# Interface edits in a minibinder designed against an AlpA family regulator

Target, an AlpA family transcriptional regulator from Roseobacteraceae (possibly a single domain): MPDVPKLISVKETANLLSVSRATLYRIQKRDPRFPEPLHLSPGCVRWRADQISAYIKVLTPAEKCTEAD

Starting design, an 84-residue minibinder: SNPEIEELIEAILDMLYDQAKELLGEEEAKKIYEEIKNMIKNREPASGKEFEEKAKKLLKEKGAEQLDEIVEDLAEEYAKYIAS

The site comprised a helical stretch of the target (Arg21, Ala22, Thr23, Tyr25, Arg26, Gln28, Lys29 and Arg30), its strand residues His39, Leu40, Ser41 and Val45, its loop residues Pro42 and Gly43, and Thr66 in another of its helices. Below, target residues are marked as such, and all others belong to the binder.

All structures were predicted by computer, and outcomes were calculated from their interfaces rather than measured. Each mutant was made from and compared with the best design so far, called the parent. The starting design had no reliable placement on the target.

## 1. Glu69 to Gln

Changing Glu69 to Gln in helix 4 left the design about as likely to bind, by the model. The edit removed a negative charge at nearly constant size, but the binder's position remained uncertain, and the parent was kept.

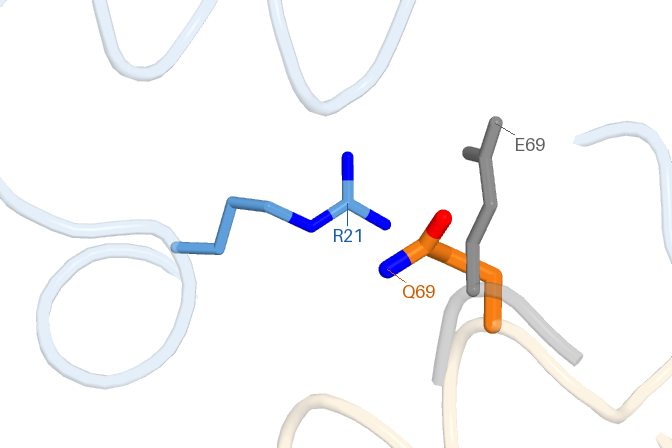
Glu69 to Gln near target Arg21, with the old side chain in gray, the new one in orange and target residues in blue. In every panel, a dashed line is a polar contact in that particular model; the text follows the consensus of the predictions, so the two can differ.

## 2. Leu8 to Glu

Leu8 to Glu, in helix 1, made little difference to the predicted likelihood of binding and was not retained. Neither the hydrophobic nor the acidic version docked convincingly, so there were no contacts to compare.

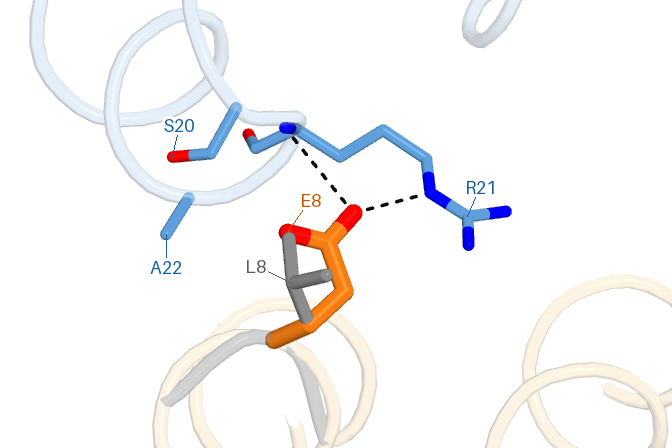
Leu8 to Glu with target Ser20, Arg21 and Ala22, the old binder overlaid on the new pose.

## 3. Leu23 to Ile, Gln66 to Lys, Asp73 to Glu

With Leu23 to Ile in helix 1, and Gln66 to Lys and Asp73 to Glu in helix 4, the mutant was less likely to bind, by the model. It was discarded. Without a dependable pose for either design, contacts could not explain the decline.

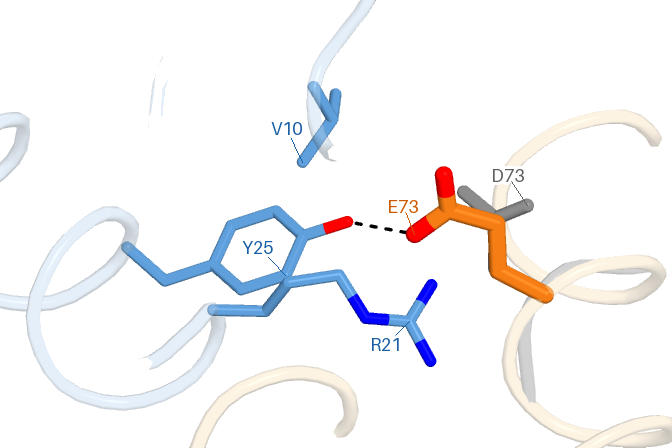
Asp73 to Glu with target Val10, Arg21 and Tyr25, the old binder overlaid on the new pose.

## 4. Glu4 to Asp, Leu67 to Tyr, Glu77 to Asp

Glu4 to Asp in the N-terminal loop, with Leu67 to Tyr and Glu77 to Asp in helix 4, lowered the modelled chance of binding. Shortening two acids and adding an aromatic ring left the placement unresolved and the cause unclear. The parent stayed.

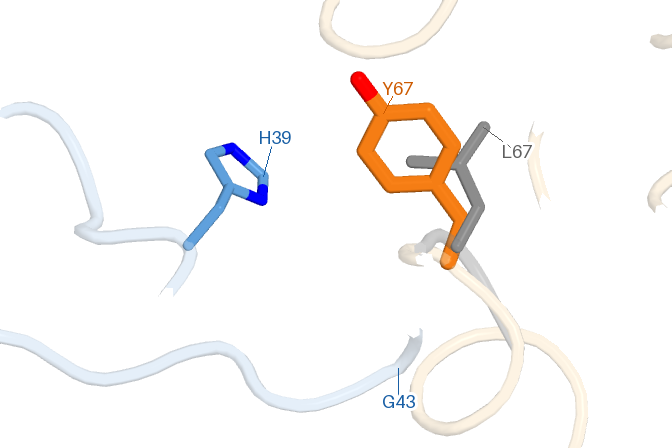
Leu67 to Tyr with target His39 and Gly43, the old binder overlaid on the new pose.

## 5. Ile12 to Val, Glu22 to Gln, Asp73 to Met

Combining Ile12 to Val and Glu22 to Gln in helix 1 with Asp73 to Met in helix 4 made binding less likely in the model. Again no trustworthy interface was available to interpret, and the edits were dropped.

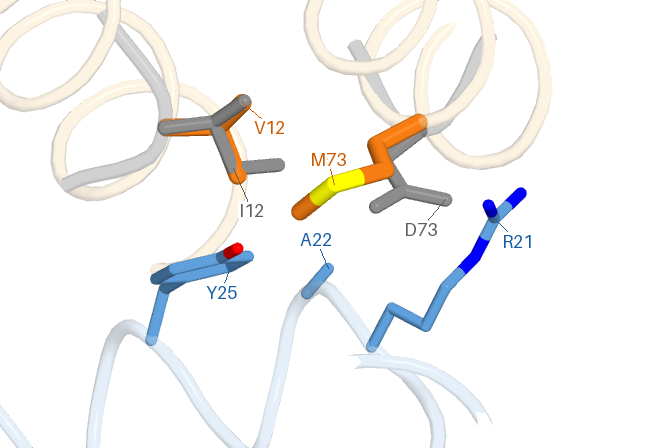
Asp73 to Met and Ile12 to Val with target Arg21, Ala22 and Tyr25.

## 6. Glu22 to Met, Leu23 to Ala, Glu69 to Gln

Glu22 to Met and Leu23 to Ala in helix 1, with Glu69 to Gln in helix 4, gave a mutant more likely to bind, by the model. It became the parent.

A defined pose emerged, with Met22 against target His39, Ala23 against target Pro42 and Gln69 against target Arg21. Flexible methionine and compact alanine plausibly suited the rings of histidine and proline, which both offer surfaces for nonpolar packing. Gln69 alone had made little difference, suggesting that one or both helix 1 edits were needed.

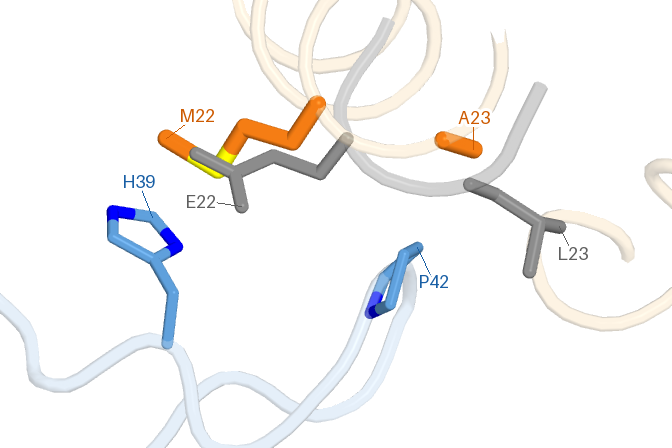
Glu22 to Met and Leu23 to Ala with target His39 and Pro42.

## 7. Glu4 to Tyr, Ile12 to Leu, Asp18 to Lys

The loop edit Glu4 to Tyr, together with Ile12 to Leu and Asp18 to Lys in helix 1, raised the predicted likelihood of binding. All three were carried forward.

Glu4 had only grazed target Arg26, whereas Tyr4 packed against it and hydrogen-bonded to target Thr23, as a ring bearing a hydroxyl can. Leu12 kept isoleucine's contacts with target Ala22 and Tyr25. Lys18 brushed target Gln28, where Asp18 had made no lasting contact. Elsewhere, Asp73 lost its hydrogen bond and packing with target Tyr25. Tyr4 offered the most visible explanation, but its effect was not isolated.

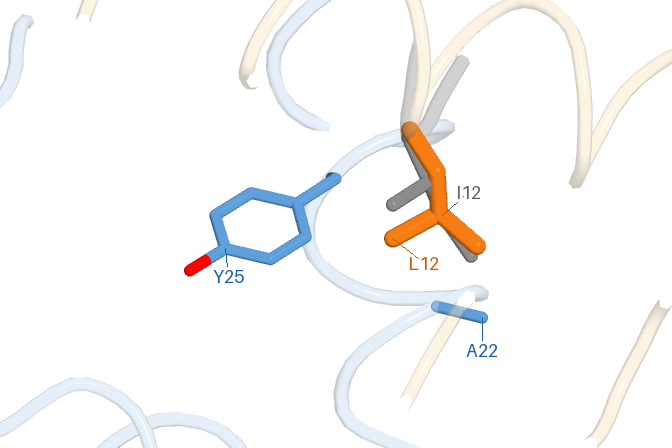
Ile12 to Leu with target Ala22 and Tyr25.

## 8. Tyr4 to Ser, Gln19 to Arg, Glu65 to Pro

After Tyr4 to Ser in the loop, Gln19 to Arg in helix 1 and Glu65 to Pro in helix 4, the model judged binding far less likely. The parent was kept.

Tyr4 had engaged target Thr23 and Arg26, Gln19 had hydrogen-bonded to target His39 and the backbone of target Gly43, and Glu65 had had no steady partner on the target. The mutant could not be placed reliably. Loss of the ring, added positive charge near a basic surface or proline's strain on a helix could each have contributed.

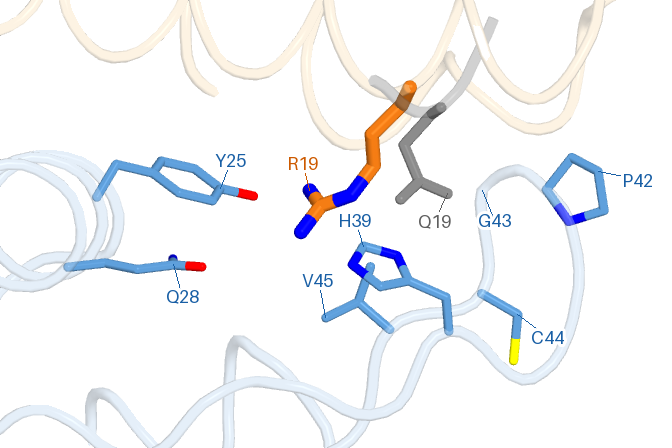
Gln19 to Arg with target residues including Tyr25, His39 and Gly43.

## 9. Met15 to Glu

The single edit Met15 to Glu, in helix 1, made the design more likely to bind, by the model, and was adopted.

Methionine had rested on target Tyr25 and His39. Glutamate still lay against the tyrosine and now hydrogen-bonded to the histidine, probably benefiting from a nonpolar stem that ends in an acceptor. Ile70 also gained contact with target Tyr25. The improvement came although Asp14 stopped packing against target Lys29 and Gln19 lost its hydrogen bonds to target His39 and Gly43.

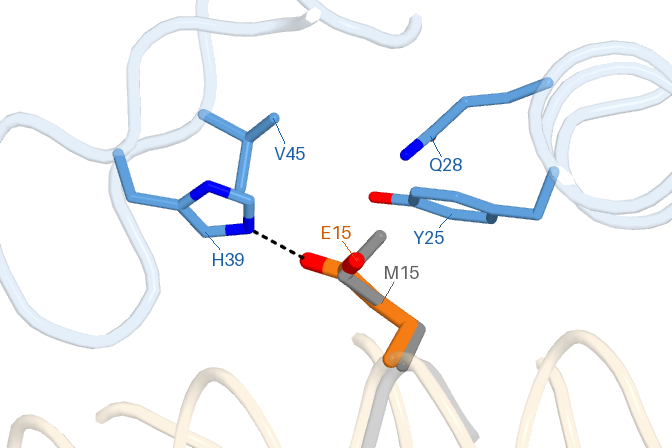
Met15 to Glu with target Tyr25, Gln28, His39 and Val45.

## 10. Ala11 to Glu, Glu15 to Gln, Glu77 to Ala

Ala11 to Glu and Glu15 to Gln in helix 1, plus Glu77 to Ala in helix 4, sharply reduced the modelled chance of binding and were rejected.

In the parent, Ala11 sat against target Tyr25 and Arg26, Glu15 engaged target Tyr25 and His39, and Glu77 touched target Ala22. The mutant had no settled pose. Crowding at position 11 or loss of charge at 15 might have been responsible, but the edits could not be separated.

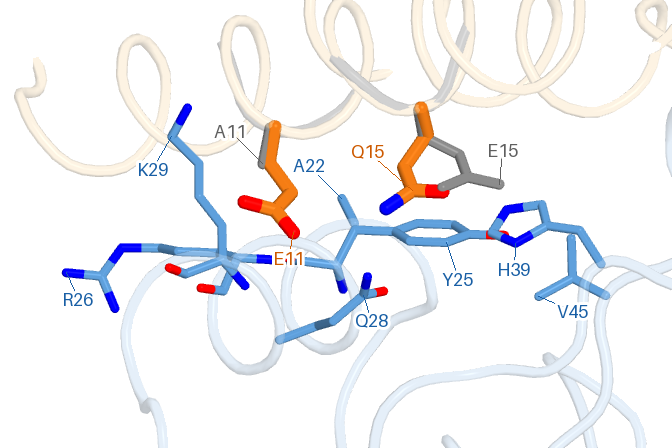
Ala11 to Glu and Glu15 to Gln, overlaid on the parent's pose, with target residues including Tyr25, Arg26 and His39.

## 11. Asp14 to Ile, Glu15 to Arg, Glu77 to Gly

A mutant carrying Asp14 to Ile and Glu15 to Arg in helix 1 and Glu77 to Gly in helix 4 was far less likely to bind, by the model. It was set aside.

The edits replaced the acids that had formed a salt bridge with target Lys29, hydrogen-bonded to target His39 and touched target Ala22, respectively. Docking became uncertain, possibly because so large a shift toward positive charge suited the basic site poorly.

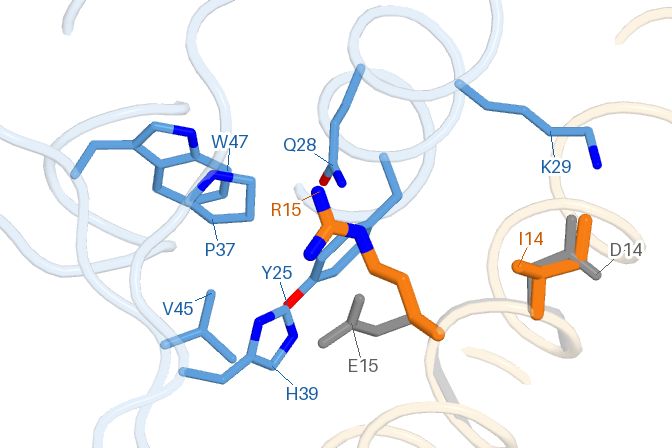
Glu15 to Arg and Asp14 to Ile, overlaid on the parent's pose, with target residues including Tyr25, Lys29 and His39.

## 12. Leu8 to Glu

Leu8 to Glu in helix 1, made on the current parent, increased the predicted likelihood of binding and was carried forward.

Leucine had packed against target Ala22 and Arg26. Glutamate preserved those contacts, added packing and a hydrogen bond with target Thr23, and formed a salt bridge with target Arg26 as Glu7 lost its own bridge to that residue. Ala11 gained contact with target Lys29. The same edit had been neutral in mutant 2, suggesting that it helped only once other residues held the helix in place.

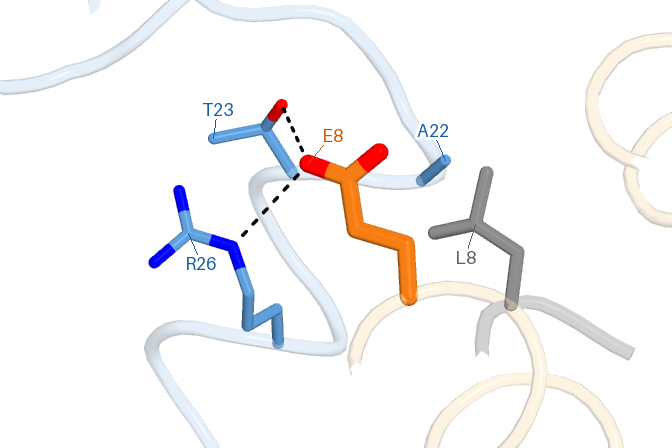
Leu8 to Glu with target Ala22, Thr23 and Arg26.

## 13. Glu15 to Lys

With Glu15 to Lys in helix 1, binding became far less likely in the model, and the parent stayed. Glutamate had lain against target Tyr25 and His39 and hydrogen-bonded to the latter, whereas the lysine mutant had no dependable pose. This edit alone was enough, probably because lysine cannot accept a hydrogen bond when charged and is repelled by a basic surface.

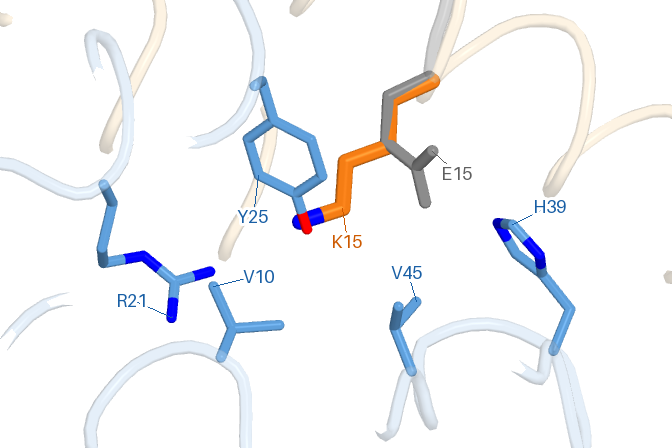
Glu15 to Lys, overlaid on the parent's pose, with target residues including Arg21, Tyr25 and His39.

## 14. Glu8 to Ile, Asp14 to Glu, Glu15 to Arg

The helix 1 edits Glu8 to Ile, Asp14 to Glu and Glu15 to Arg caused a large fall in the predicted chance of binding and were not kept.

Isoleucine could not reproduce Glu8's polar bonds to target Thr23 and Arg26, the acid paired with target Lys29 was lengthened, and the charge beside target His39 was reversed. The defined pose was lost, consistent with mutant 13, although Arg15 could not be blamed alone.

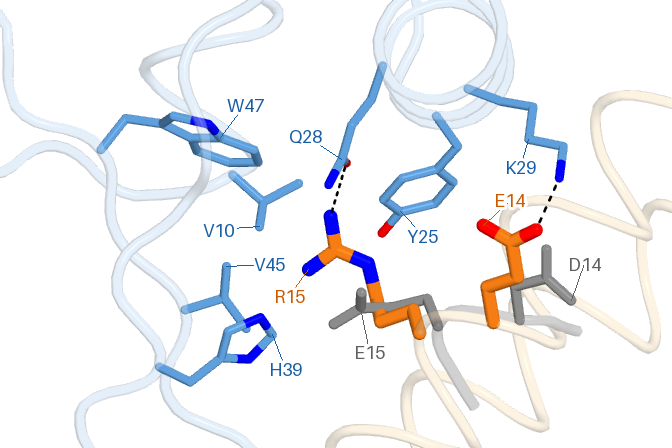
Glu15 to Arg and Asp14 to Glu with target residues including Tyr25, Lys29 and His39.

## 15. Glu7 to Asp, Glu15 to Asp, Lys18 to Arg

Glu7 to Asp, Glu15 to Asp and Lys18 to Arg, all in helix 1, left the mutant far less likely to bind, by the model. The parent was retained.

Glu7 had packed against target Arg26 and formed a salt bridge with target Arg30, Glu15 had engaged target Tyr25 and His39, and Lys18 had skimmed target Gln28 and His39. Placement became unreliable with every charge preserved, which pointed to side-chain length or shape.

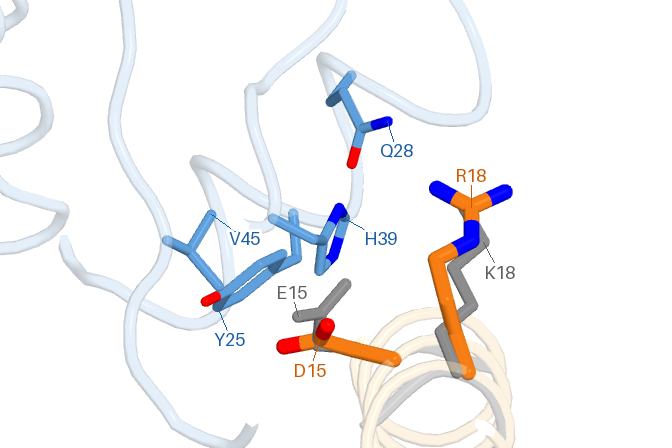
Glu15 to Asp and Lys18 to Arg, overlaid on the parent's pose, with target Tyr25, Gln28, His39 and Val45.

## 16. Glu15 to Asp

On its own, Glu15 to Asp in helix 1 lowered the modelled likelihood of binding and was not adopted.

Aspartate kept the packing with target Tyr25 and His39 and the hydrogen bond to the latter. Gln19 regained its bond to the backbone of target Gly43, but Ile70 lost contact with target Tyr25, suggesting that the shorter acid shifted the binder. The steeper fall in mutant 15 therefore probably involved its other edits.

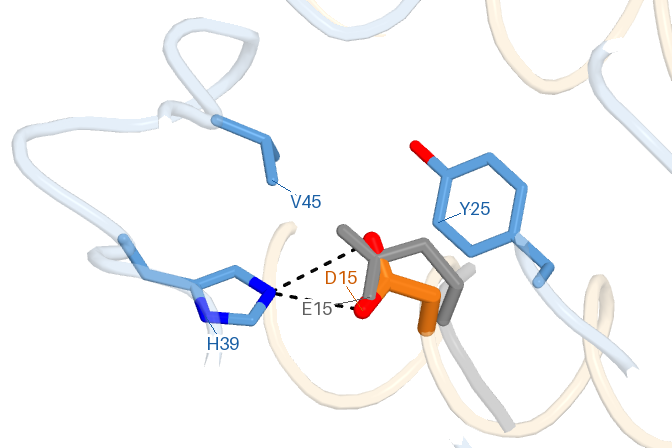
Glu15 to Asp with target Tyr25, His39 and Val45.

## 17. Glu26 to Lys

Glu26 to Lys in helix 2 left the predicted chance of binding essentially unchanged, and the parent stayed. Neither side chain consistently touched the target, which probably explained why the charge reversal was tolerated.

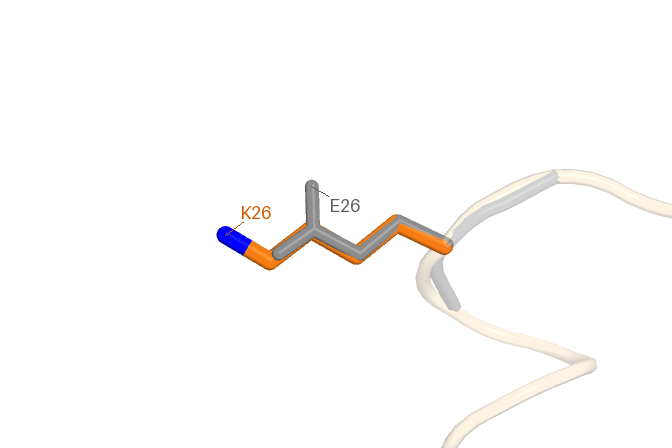
Glu26 to Lys, with no target residue close enough to draw.

## 18. Pro3 to Ala, Tyr17 to Phe, Lys30 to Arg

With Pro3 to Ala in the loop, Tyr17 to Phe in helix 1 and Lys30 to Arg in helix 2, the mutant was about as likely to bind as its parent, by the model. None of these positions made lasting target contact before or after, and the edits were not kept.

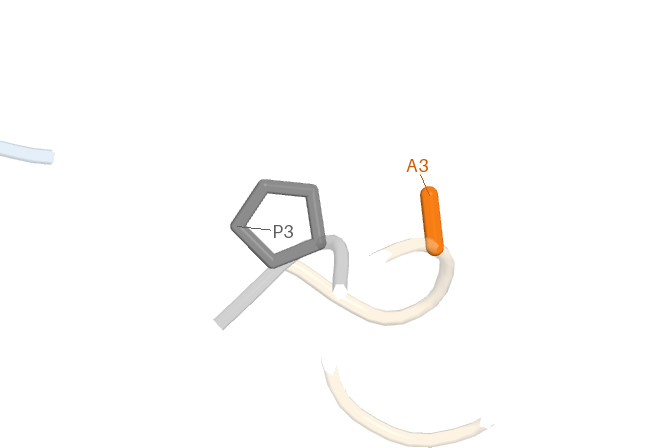
Pro3 to Ala, with no target residue close enough to draw.

## Final design and the target's preferences

The best design was mutant 12, which the model rated far more likely to bind than the start, with a confidently predicted interface. Its retained edits gave Tyr4, Glu8, Leu12, Glu15, Lys18, Met22, Ala23 and Gln69.

Final sequence: SNPYIEEEIEALLDELYKQAKMALGEEEAKKIYEEIKNMIKNREPASGKEFEEKAKKLLKEKGAEQLDQIVEDLAEEYAKYIAS

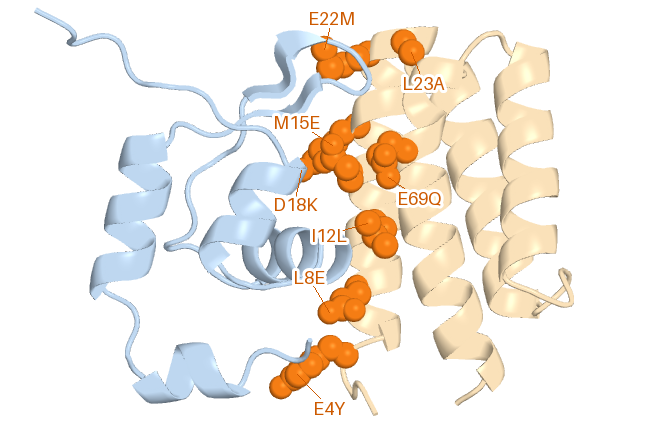
The final complex, with the target in pale blue, the binder in pale orange and side chains that differ from the start as orange spheres.

The predictions favored acids facing the target's basic helix: Glu7, Glu8, Asp14 and Asp73 paired with target Arg30, Arg26, Lys29 and Arg21, respectively. Single edits gave the clearest support to glutamate at position 8, once a pose was established, and at position 15, where it outperformed methionine, aspartate and lysine beside target Tyr25 and His39.

The favored design also set nonpolar Ala11, Leu12 and Ile70 against target Tyr25, Met22 and Ala23 against the target's His39 to Pro42 segment, and aromatic Tyr4 against target Arg26. Gln66, Gln69 and Glu77 added packing on target Pro42, Arg21 and Ala22, respectively, although none of these packing residues was shown to help on its own.

The predictions argued most directly against a positive charge or a shorter acid at position 15, and more tentatively against removing or shortening several interface acids together. The mutants edited only away from the final interface offered no predicted gain.